Q: The target is a multicopper oxidase domain-containing protein: MSGQPNRKFDLALTGRRGGNVWTIDGEPYPDANPLSVQPGDHVRVHMVNHSPVVHPMHLHGHFFQVGDAVQDTVLVPQHMGEVTFDFIADNPGDWLFHCHNLYHLDAGMARVITYVQ

The starting nanobody is: QWQLVESGGGLVQAGGSLRLSCTASGFTFRVAAVGWYRQTAGNEREWVAFINSDLFIDYADSVKGRFTISRDNAKNTVYLQMNSLKPEDTAVYYCAASSYDKVTGSWGQGTPVTVSS

The two are predicted to dock like this:
Amino acid sequence: MSGQPNRKFDLALTGRRGGNVWTIDGEPYPDANPLSVQPGDHVRVHMVNHSPVVHPMHLHGHFFQVGDAVQDTVLVPQHMGEVTFDFIADNPGDWLFHCHNLYHLDAGMARVITYVQ
Amino acid sequence: QWQLVESGGGLVQAGGSLRLSCTASGFTFRVAAVGWYRQTAGNEREWVAFINSDLFIDYADSVKGRFTISRDNAKNTVYLQMNSLKPEDTAVYYCAASSYDKVTGSWGQGTPVTVSS
Repeated sequence: MSGQPNRKFDLALTGRRGGNVWTIDGEPYPDANPLSVQPGDHVRVHMVNHSPVVHPMHLHGHFFQVGDAVQDTVLVPQHMGEVTFDFIADNPGDWLFHCHNLYHLDAGMARVITYVQ
Repeated sequence: QWQLVESGGGLVQAGGSLRLSCTASGFTFRVAAVGWYRQTAGNEREWVAFINSDLFIDYADSVKGRFTISRDNAKNTVYLQMNSLKPEDTAVYYCAASSYDKVTGSWGQGTPVTVSS
């Protein structure tokens, strides 16, 4: 994948001590706003893990590029670990993007990627 | 852009205490995750302590019970209180931070700590 992205998301992965709430950017699913893309977008997603646990982040409906690899799941290391991945919005629909630790998913670590226009 | 400045290092006898400060400056500083790290010559940086905006706190096993991380958001400062210091704690200590506005890590220049036996 080459060129510059035309759609960028910067996401913090975090949770709340004492409560069973896990979030992408502080909003738990299903209350969290979707991540909106247009068909054909070169989307870049940058994540920073603001929590003391690793998060395996999984994107439905697409494969993405991380460095030289193409995959649909990536580990984001704890304690401010950073990961950036890129994909092409070439599969219109509503697709879940979430932590693949299903306990964290059930506690709110998800957003919908939605195609607009 | 933002910058981090570590301070408070020095020479101390084993069993003594030091308090390190990590002060952030920049145009925008919002709720951040902050980590303390240390490095000895010829070795990789070692994670020591972590705090985020929701007061998740975590420590490396080697310092648990002896070190305390805290933050003062009004001063944009994170502290590392280091008690019961041992010669093995001798290192250059660095802080790193991330904010929601600029989801990127940043390093300071470090503050040296020497613990004499």

A: All structures and binding effects here are computed predictions, and none is measured.

Q: Numbering each chain sequentially, what does the nanobody mutation Phe56→Trp do?

A: Phe56, in CDR2, rests against target Gly15, Arg17, Trp22 and Pro52. Predicted binding is much stronger, and this design becomes the reference, the one to build on and compare against. Tryptophan keeps those partners and adds target Arg16 and Val53, probably because its larger ring covers more surface. Binder Asp54 also gains contact with target Arg16, and binder Tyr100 with target Asp25 and Gly26.

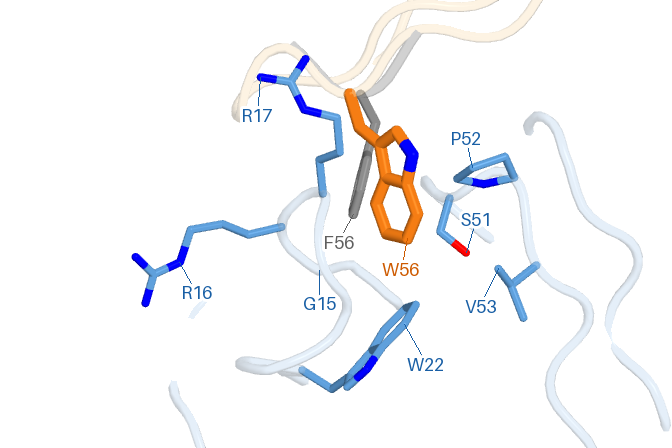
Phe56→Trp, old side chain gray and new orange, with target residues including Arg17, Trp22 and Pro52 in blue. Throughout, dashed lines are the polar contacts of just the one model drawn; the text goes by what most predictions agree on, which may be fewer bonds.

Q: What about Asp54→Leu?

A: Asp54, also in CDR2, lies against target Arg16. The design ranks higher and becomes the reference. Leucine touches target Gly15 as well as Arg16, suggesting useful extra nonpolar packing.

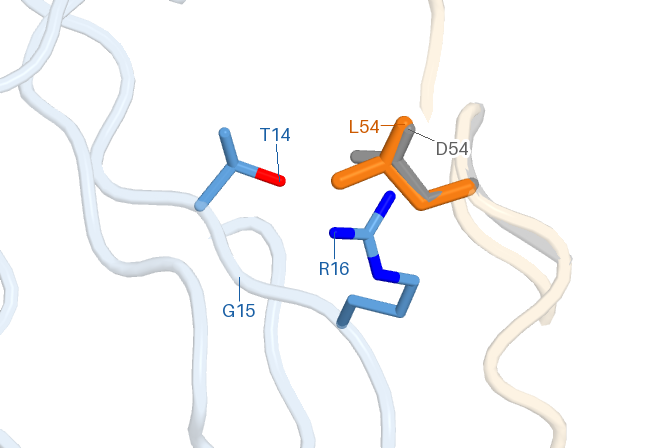
Asp54→Leu beside target Thr14, Gly15 and Arg16.

Q: And Thr104→Arg, in CDR3?

A: Thr104 has no consistent target partner. Predicted binding is essentially unchanged, so the reference stays. Arginine forms a salt bridge with target Asp10 and leans on His46, but the cost of ordering and desolvating it may offset that gain.

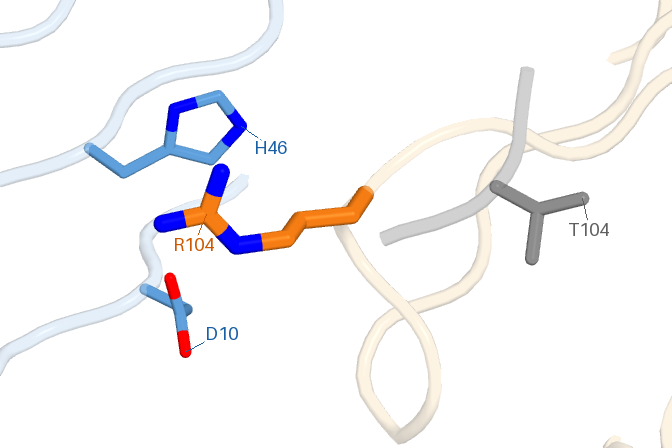
Thr104→Arg with target Asp10 and His46.

Q: How do Ala33→Leu, Asn52→Ser, Ala97→Leu and Ser98→Arg fare together?

A: Ala33 sits against target His50 and Met80, and Ala97 grazes Met80. Asn52 hydrogen-bonds to the target backbone at Gly15 and His50, while Ser98 touches target Val48 and hydrogen-bonds to His50. The design ranks far lower and is dropped. No reliable bound arrangement emerges. Crowding or lost hydrogen bonds could be responsible.

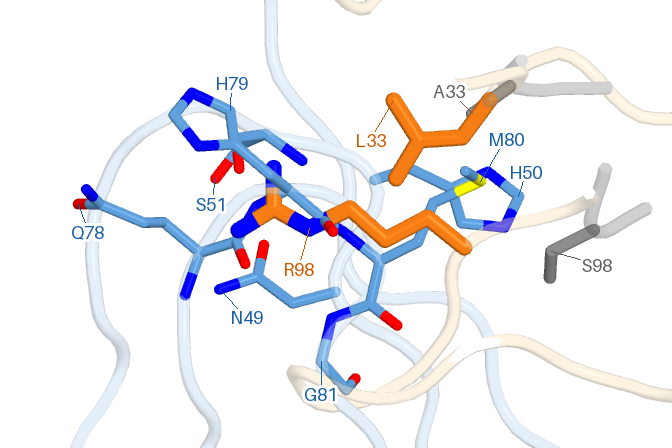
Ser98→Arg and Ala33→Leu, overlaid on the reference pose near target His50 and Met80.

Q: What of Ala32→Ser, Val34→Phe, Leu54→Asp and Tyr100→Leu?

A: Ala32 has no stable contact, Val34 skims target Met80, and Leu54 meets target Gly15 and Arg16. Tyr100 spans target Ala12, Thr14, Asp25, Gly26 and His50. This is expected to be a weaker binder. Leu100 retains only target Ala12, and Asp54 makes a backbone hydrogen bond to target Arg17. Binder Asn52 and Trp56 lose target Gly15 and Val53, respectively. Reduced packing may matter, though no mutation is isolated.

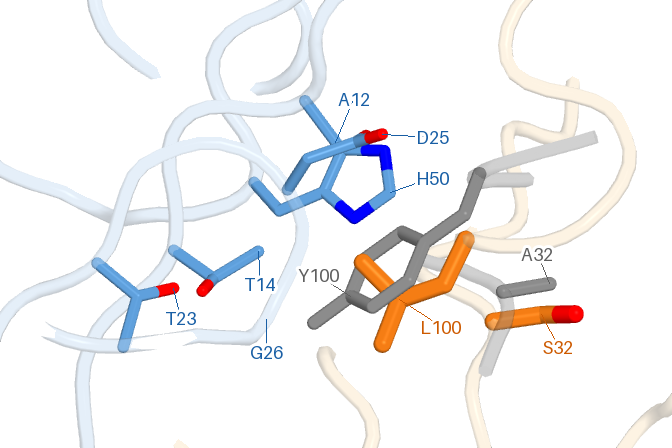
Tyr100→Leu and Ala32→Ser with target Ala12, Asp25 and His50.

Q: What does Ser98→Leu do alone?

A: Ser98, in CDR3, contacts target Val48 and hydrogen-bonds to His50. Predicted binding is much weaker. The nanobody cannot be placed with confidence; leucine lacks the hydroxyl and is probably too bulky here.

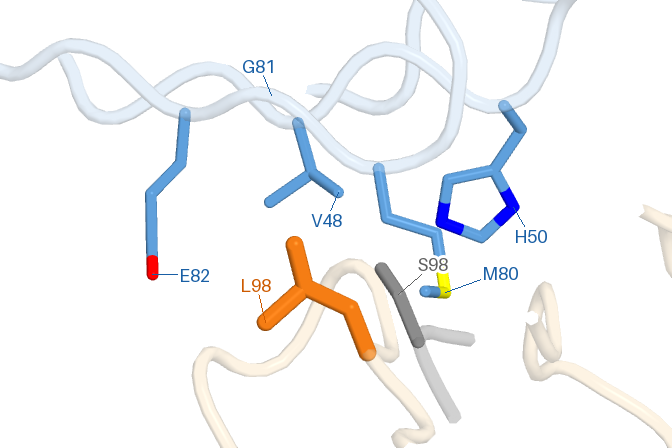
Ser98→Leu near target Val48, His50 and Met80.

Q: And Trp56→Tyr?

A: Trp56 covers target Gly15, Arg16, Arg17, Trp22, Pro52 and Val53. The design ranks far lower. Tyrosine hydrogen-bonds to target Arg17 but gives up Gly15, Trp22 and Val53, so broad ring coverage seems worth more than the added bond.

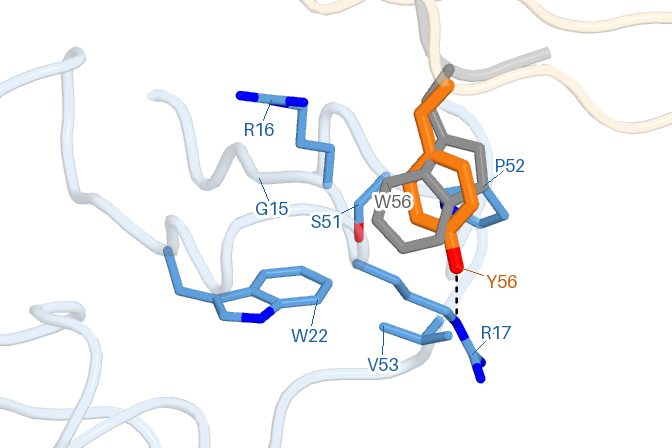
Trp56→Tyr among target Arg17, Trp22 and Pro52.

Q: How does Val34→Phe do by itself?

A: Val34, in CDR1, only brushes target Met80. A weaker binder is expected. Phenylalanine remains just as marginal, while binder Ser98 gains a backbone hydrogen bond to target His50 and binder Tyr100 loses target Gly26. The larger ring may shift neighboring loops.

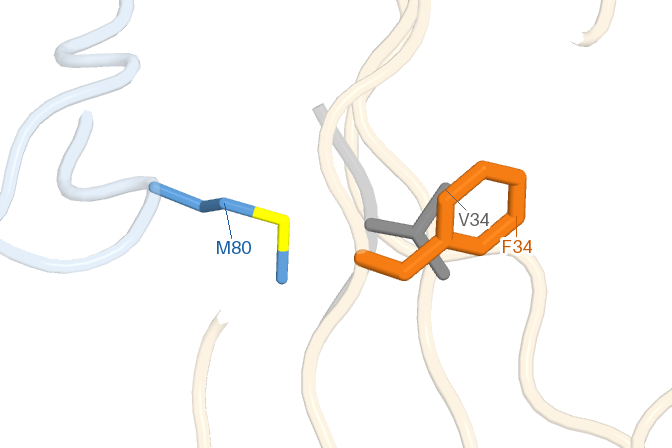
Val34→Phe beside target Met80.

Q: What happens with Asn52→Met?

A: Asn52 links CDR2 to the backbone of target Gly15 and His50. Predicted binding becomes far weaker. The complex has no dependable geometry, plausibly because methionine cannot replace the amide's hydrogen bonds.

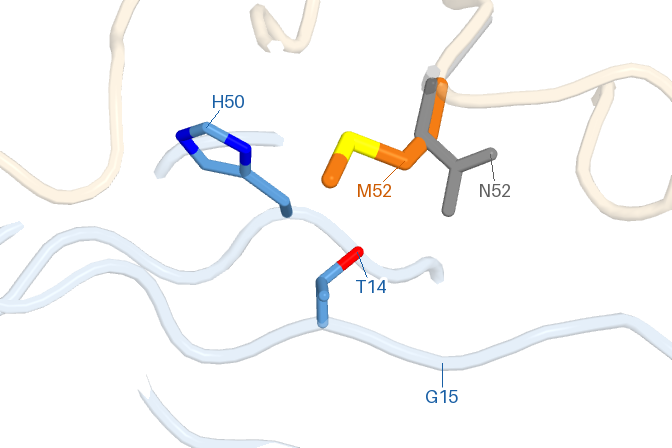
Asn52→Met, superimposed on the reference pose near target Gly15 and His50.

Q: What about Phe50→Arg, Ser98→Gly, Tyr100→Phe and Val103→Tyr?

A: Binder Phe50 lies against target His50, Ser51 and His79. Ser98 and Tyr100 also meet target His50, among other partners, and Val103 touches target Asp10 and His46. This combination ranks much lower. Its placement is uncertain, so contacts cannot show which mutation matters.

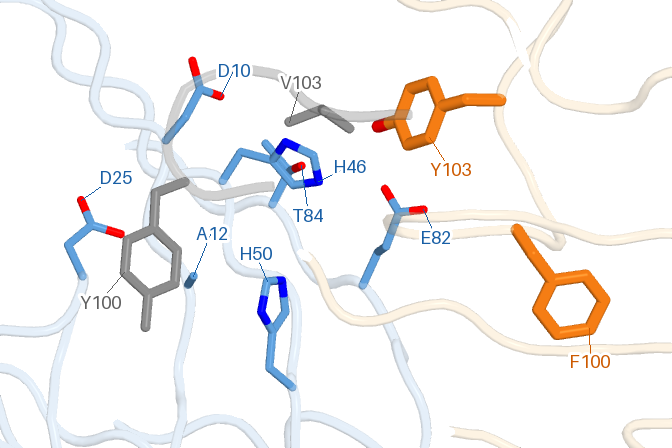
Tyr100→Phe and Val103→Tyr, laid onto the reference pose near target Asp10, His46 and His50.

Q: And Ile57→Leu?

A: Ile57, in CDR2, hardly reaches target Arg17. Predicted binding is weaker. Leucine instead grazes target Pro52, neighboring Trp56 trades target Arg16 and Arg17 for Thr14 and Ser51, and binder Asn52 loses its bond to target Gly15. The altered branching may reposition the loop.

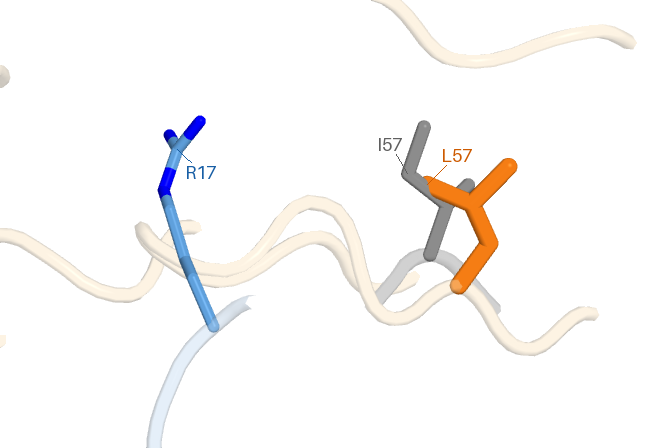
Ile57→Leu beside target Arg17.

Q: How about Phe50→Leu, Ser53→Asn, Ser98→Asp and Tyr100→Ala?

A: Phe50, Ser98 and Tyr100 all contact target His50, while Ser53 skims target Thr14. The design is expected to be a much weaker binder. Asn53 and Asp98 preserve their predecessors' contacts, but Leu50 loses target His50, Ala100 has no lasting partner, and binder Asp58 stops packing against target His79. Removing both aromatic rings is a possible cause.

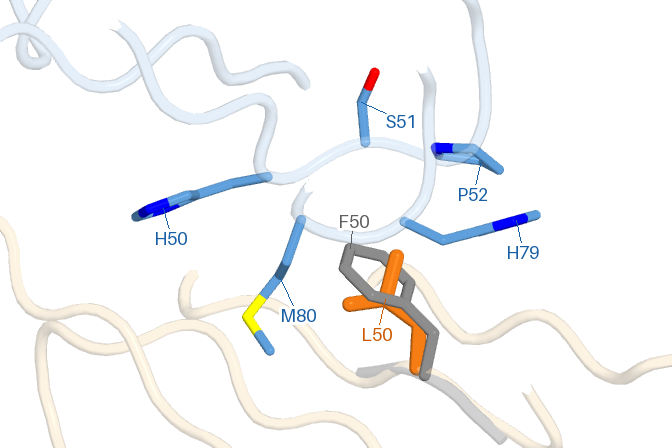
Phe50→Leu with target His50, Ser51 and His79.

Q: What does Asn52→Lys do?

A: Asn52 supplies the hydrogen bonds to target Gly15 and His50. With lysine, the design ranks far lower. No convincing complex is predicted. Lysine can donate hydrogen bonds but, like methionine, is probably too long for this site.

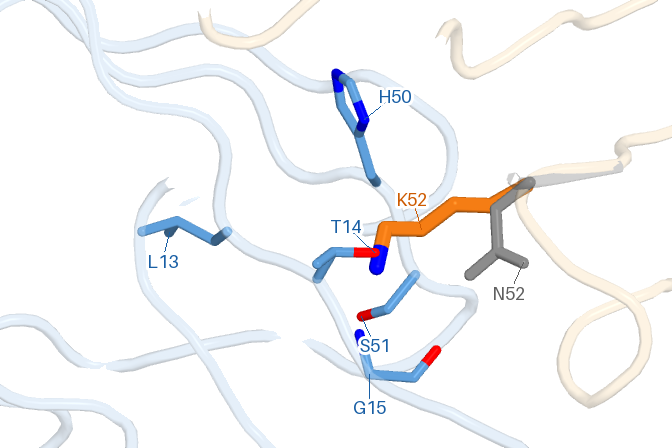
Asn52→Lys, overlaid on the reference pose near target Gly15 and His50.

Q: And Asn52→Glu, Ser53→Gly, Leu54→Arg and Ser99→His?

A: Asn52 bonds to the target backbone, Leu54 covers target Gly15 and Arg16, and Ser53 and Ser99 lightly touch target Thr14 and His50, respectively. Predicted binding is much weaker. The binding mode is unresolved. That fits the other Asn52 replacements, although any of these mutations could contribute.

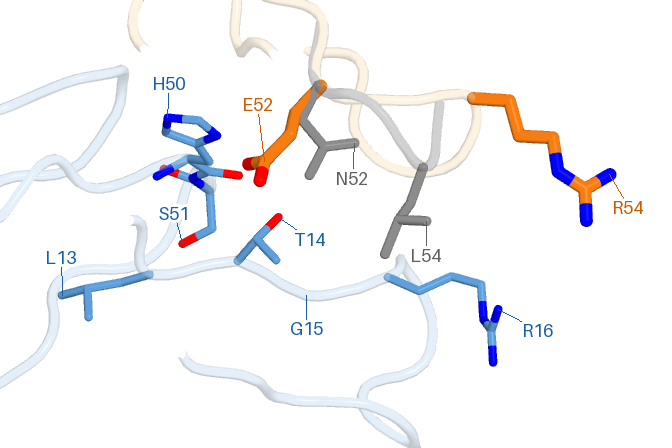
Asn52→Glu and Leu54→Arg, placed on the reference pose near target Gly15, Arg16 and His50.

Q: What comes of Leu54→Glu, Trp56→Lys, Ala97→Arg and Val103→Gln?

A: Leu54 and Trp56 pack around target Gly15 and Arg16, Ala97 brushes target Met80, and Val103 meets target Asp10 and His46. A far weaker binder is expected. There is no trustworthy pose to inspect, but exchanging nonpolar groups for charged or polar ones may undermine packing.

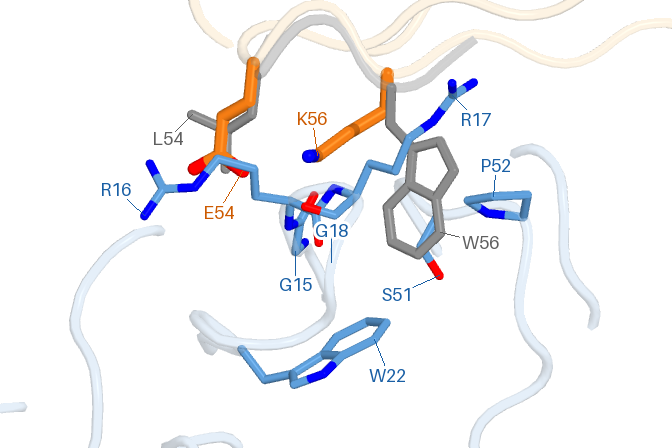
Trp56→Lys and Leu54→Glu, superimposed on the reference pose near target Arg16, Arg17 and Trp22.

Q: What about Ser99→Thr?

A: Ser99, in CDR3, makes only glancing contact with target His50. The design ranks lower. Threonine's contact is similar, but adjacent Tyr100 loses target His50, perhaps because the added methyl nudges the loop.

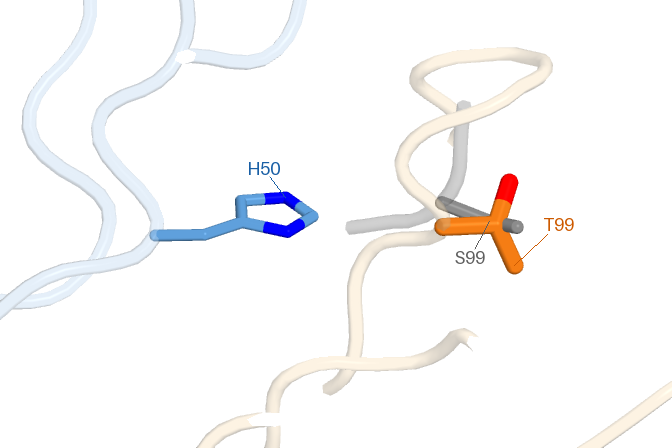
Ser99→Thr beside target His50.

Q: How do Val31→Thr, Leu54→Asp, Thr104→Arg and Gly105→Leu fare?

A: Val31 grazes target His50, Leu54 rests on target Gly15 and Arg16, and Thr104 and Gly105 lack regular partners. Predicted binding is stronger, making this the reference. Thr31 stays peripheral, Asp54 forms a salt bridge with target Arg16, and Arg104 pairs with target Asp10 and hydrogen-bonds to His46. Leu105 reaches target Val48, Met80 and Glu82, while binder Val103 adds target Leu11. The wider CDR3 footprint may help, but the gain belongs to the combination: individually, Arg104 is neutral and Asp54 ranks below leucine.

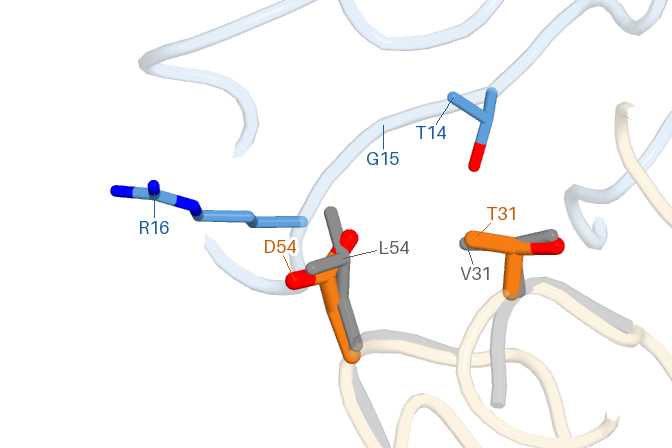
Leu54→Asp and Val31→Thr with target Thr14, Gly15 and Arg16.

Q: And Arg30→Ser, Val103→Pro, Arg104→Ser and Leu105→Lys?

A: Arg30 has no persistent contact. Val103 touches target Asp10, Leu11, Ala12 and Val48; Arg104 engages target Asp10 and His46; Leu105 covers target Val48, Met80 and Glu82. This design ranks lower. Pro103 keeps only target Asp10, and Ser104 lacks the salt bridge. Lys105 adds hydrogen bonds with target Met80 and Glu82 but loses Val48, while binder Tyr37 and Phe50 lose target Met80. Together, the losses probably outweigh the new bonds.

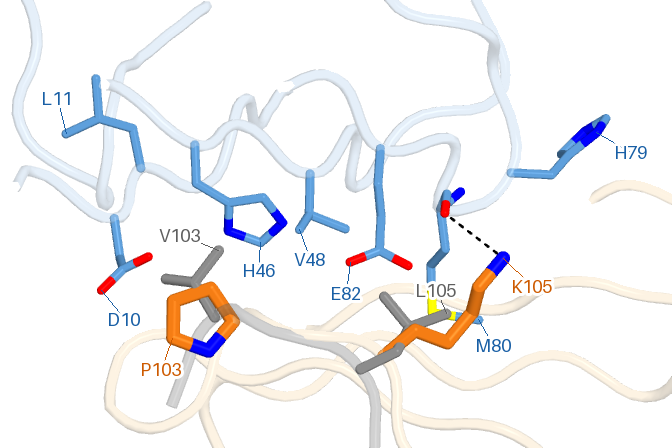
Val103→Pro and Leu105→Lys with target Asp10, Val48, Met80 and Glu82.

Q: Which design ranks highest overall?

A: The one carrying Val31→Thr, Phe56→Trp, Thr104→Arg and Gly105→Leu, with position 54 back to aspartate. Its predicted binding is much stronger than the starting nanobody's, and its interface is confidently modelled.

Its sequence is: QWQLVESGGGLVQAGGSLRLSCTASGFTFRTAAVGWYRQTAGNEREWVAFINSDLWIDYADSVKGRFTISRDNAKNTVYLQMNSLKPEDTAVYYCAASSYDKVRLSWGQGTPVTVSS

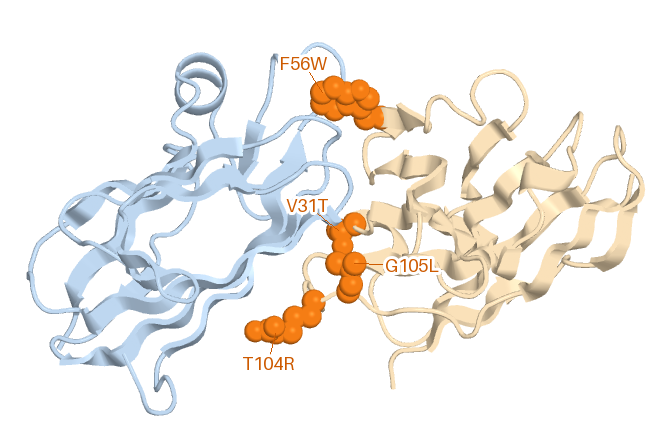
The whole complex, target pale blue and nanobody pale orange, with side chains that differ from the start as orange spheres.

Q: What does this target want from a binder?

A: In CDR2, the predictions favor tryptophan at 56 across target Gly15, Trp22 and Pro52, and asparagine at 52 bonding to the target backbone. Position 54 accommodates leucine or, in the top combination, aspartate facing target Arg16.

Around target His50, they favor a small, polar serine at binder position 98. Aromatic Phe50 and Tyr100 also appear useful, as do nonpolar Val103 and Leu105 near target Val48, with Arg104 facing target Asp10, although that evidence comes from combined mutations.

They disfavor long side chains at binder position 52, smaller rings at 56 and bulk at 98. Even the peripheral binder residues Val34, Ile57 and Ser99 are best retained, probably because they hold the contacting loops in position.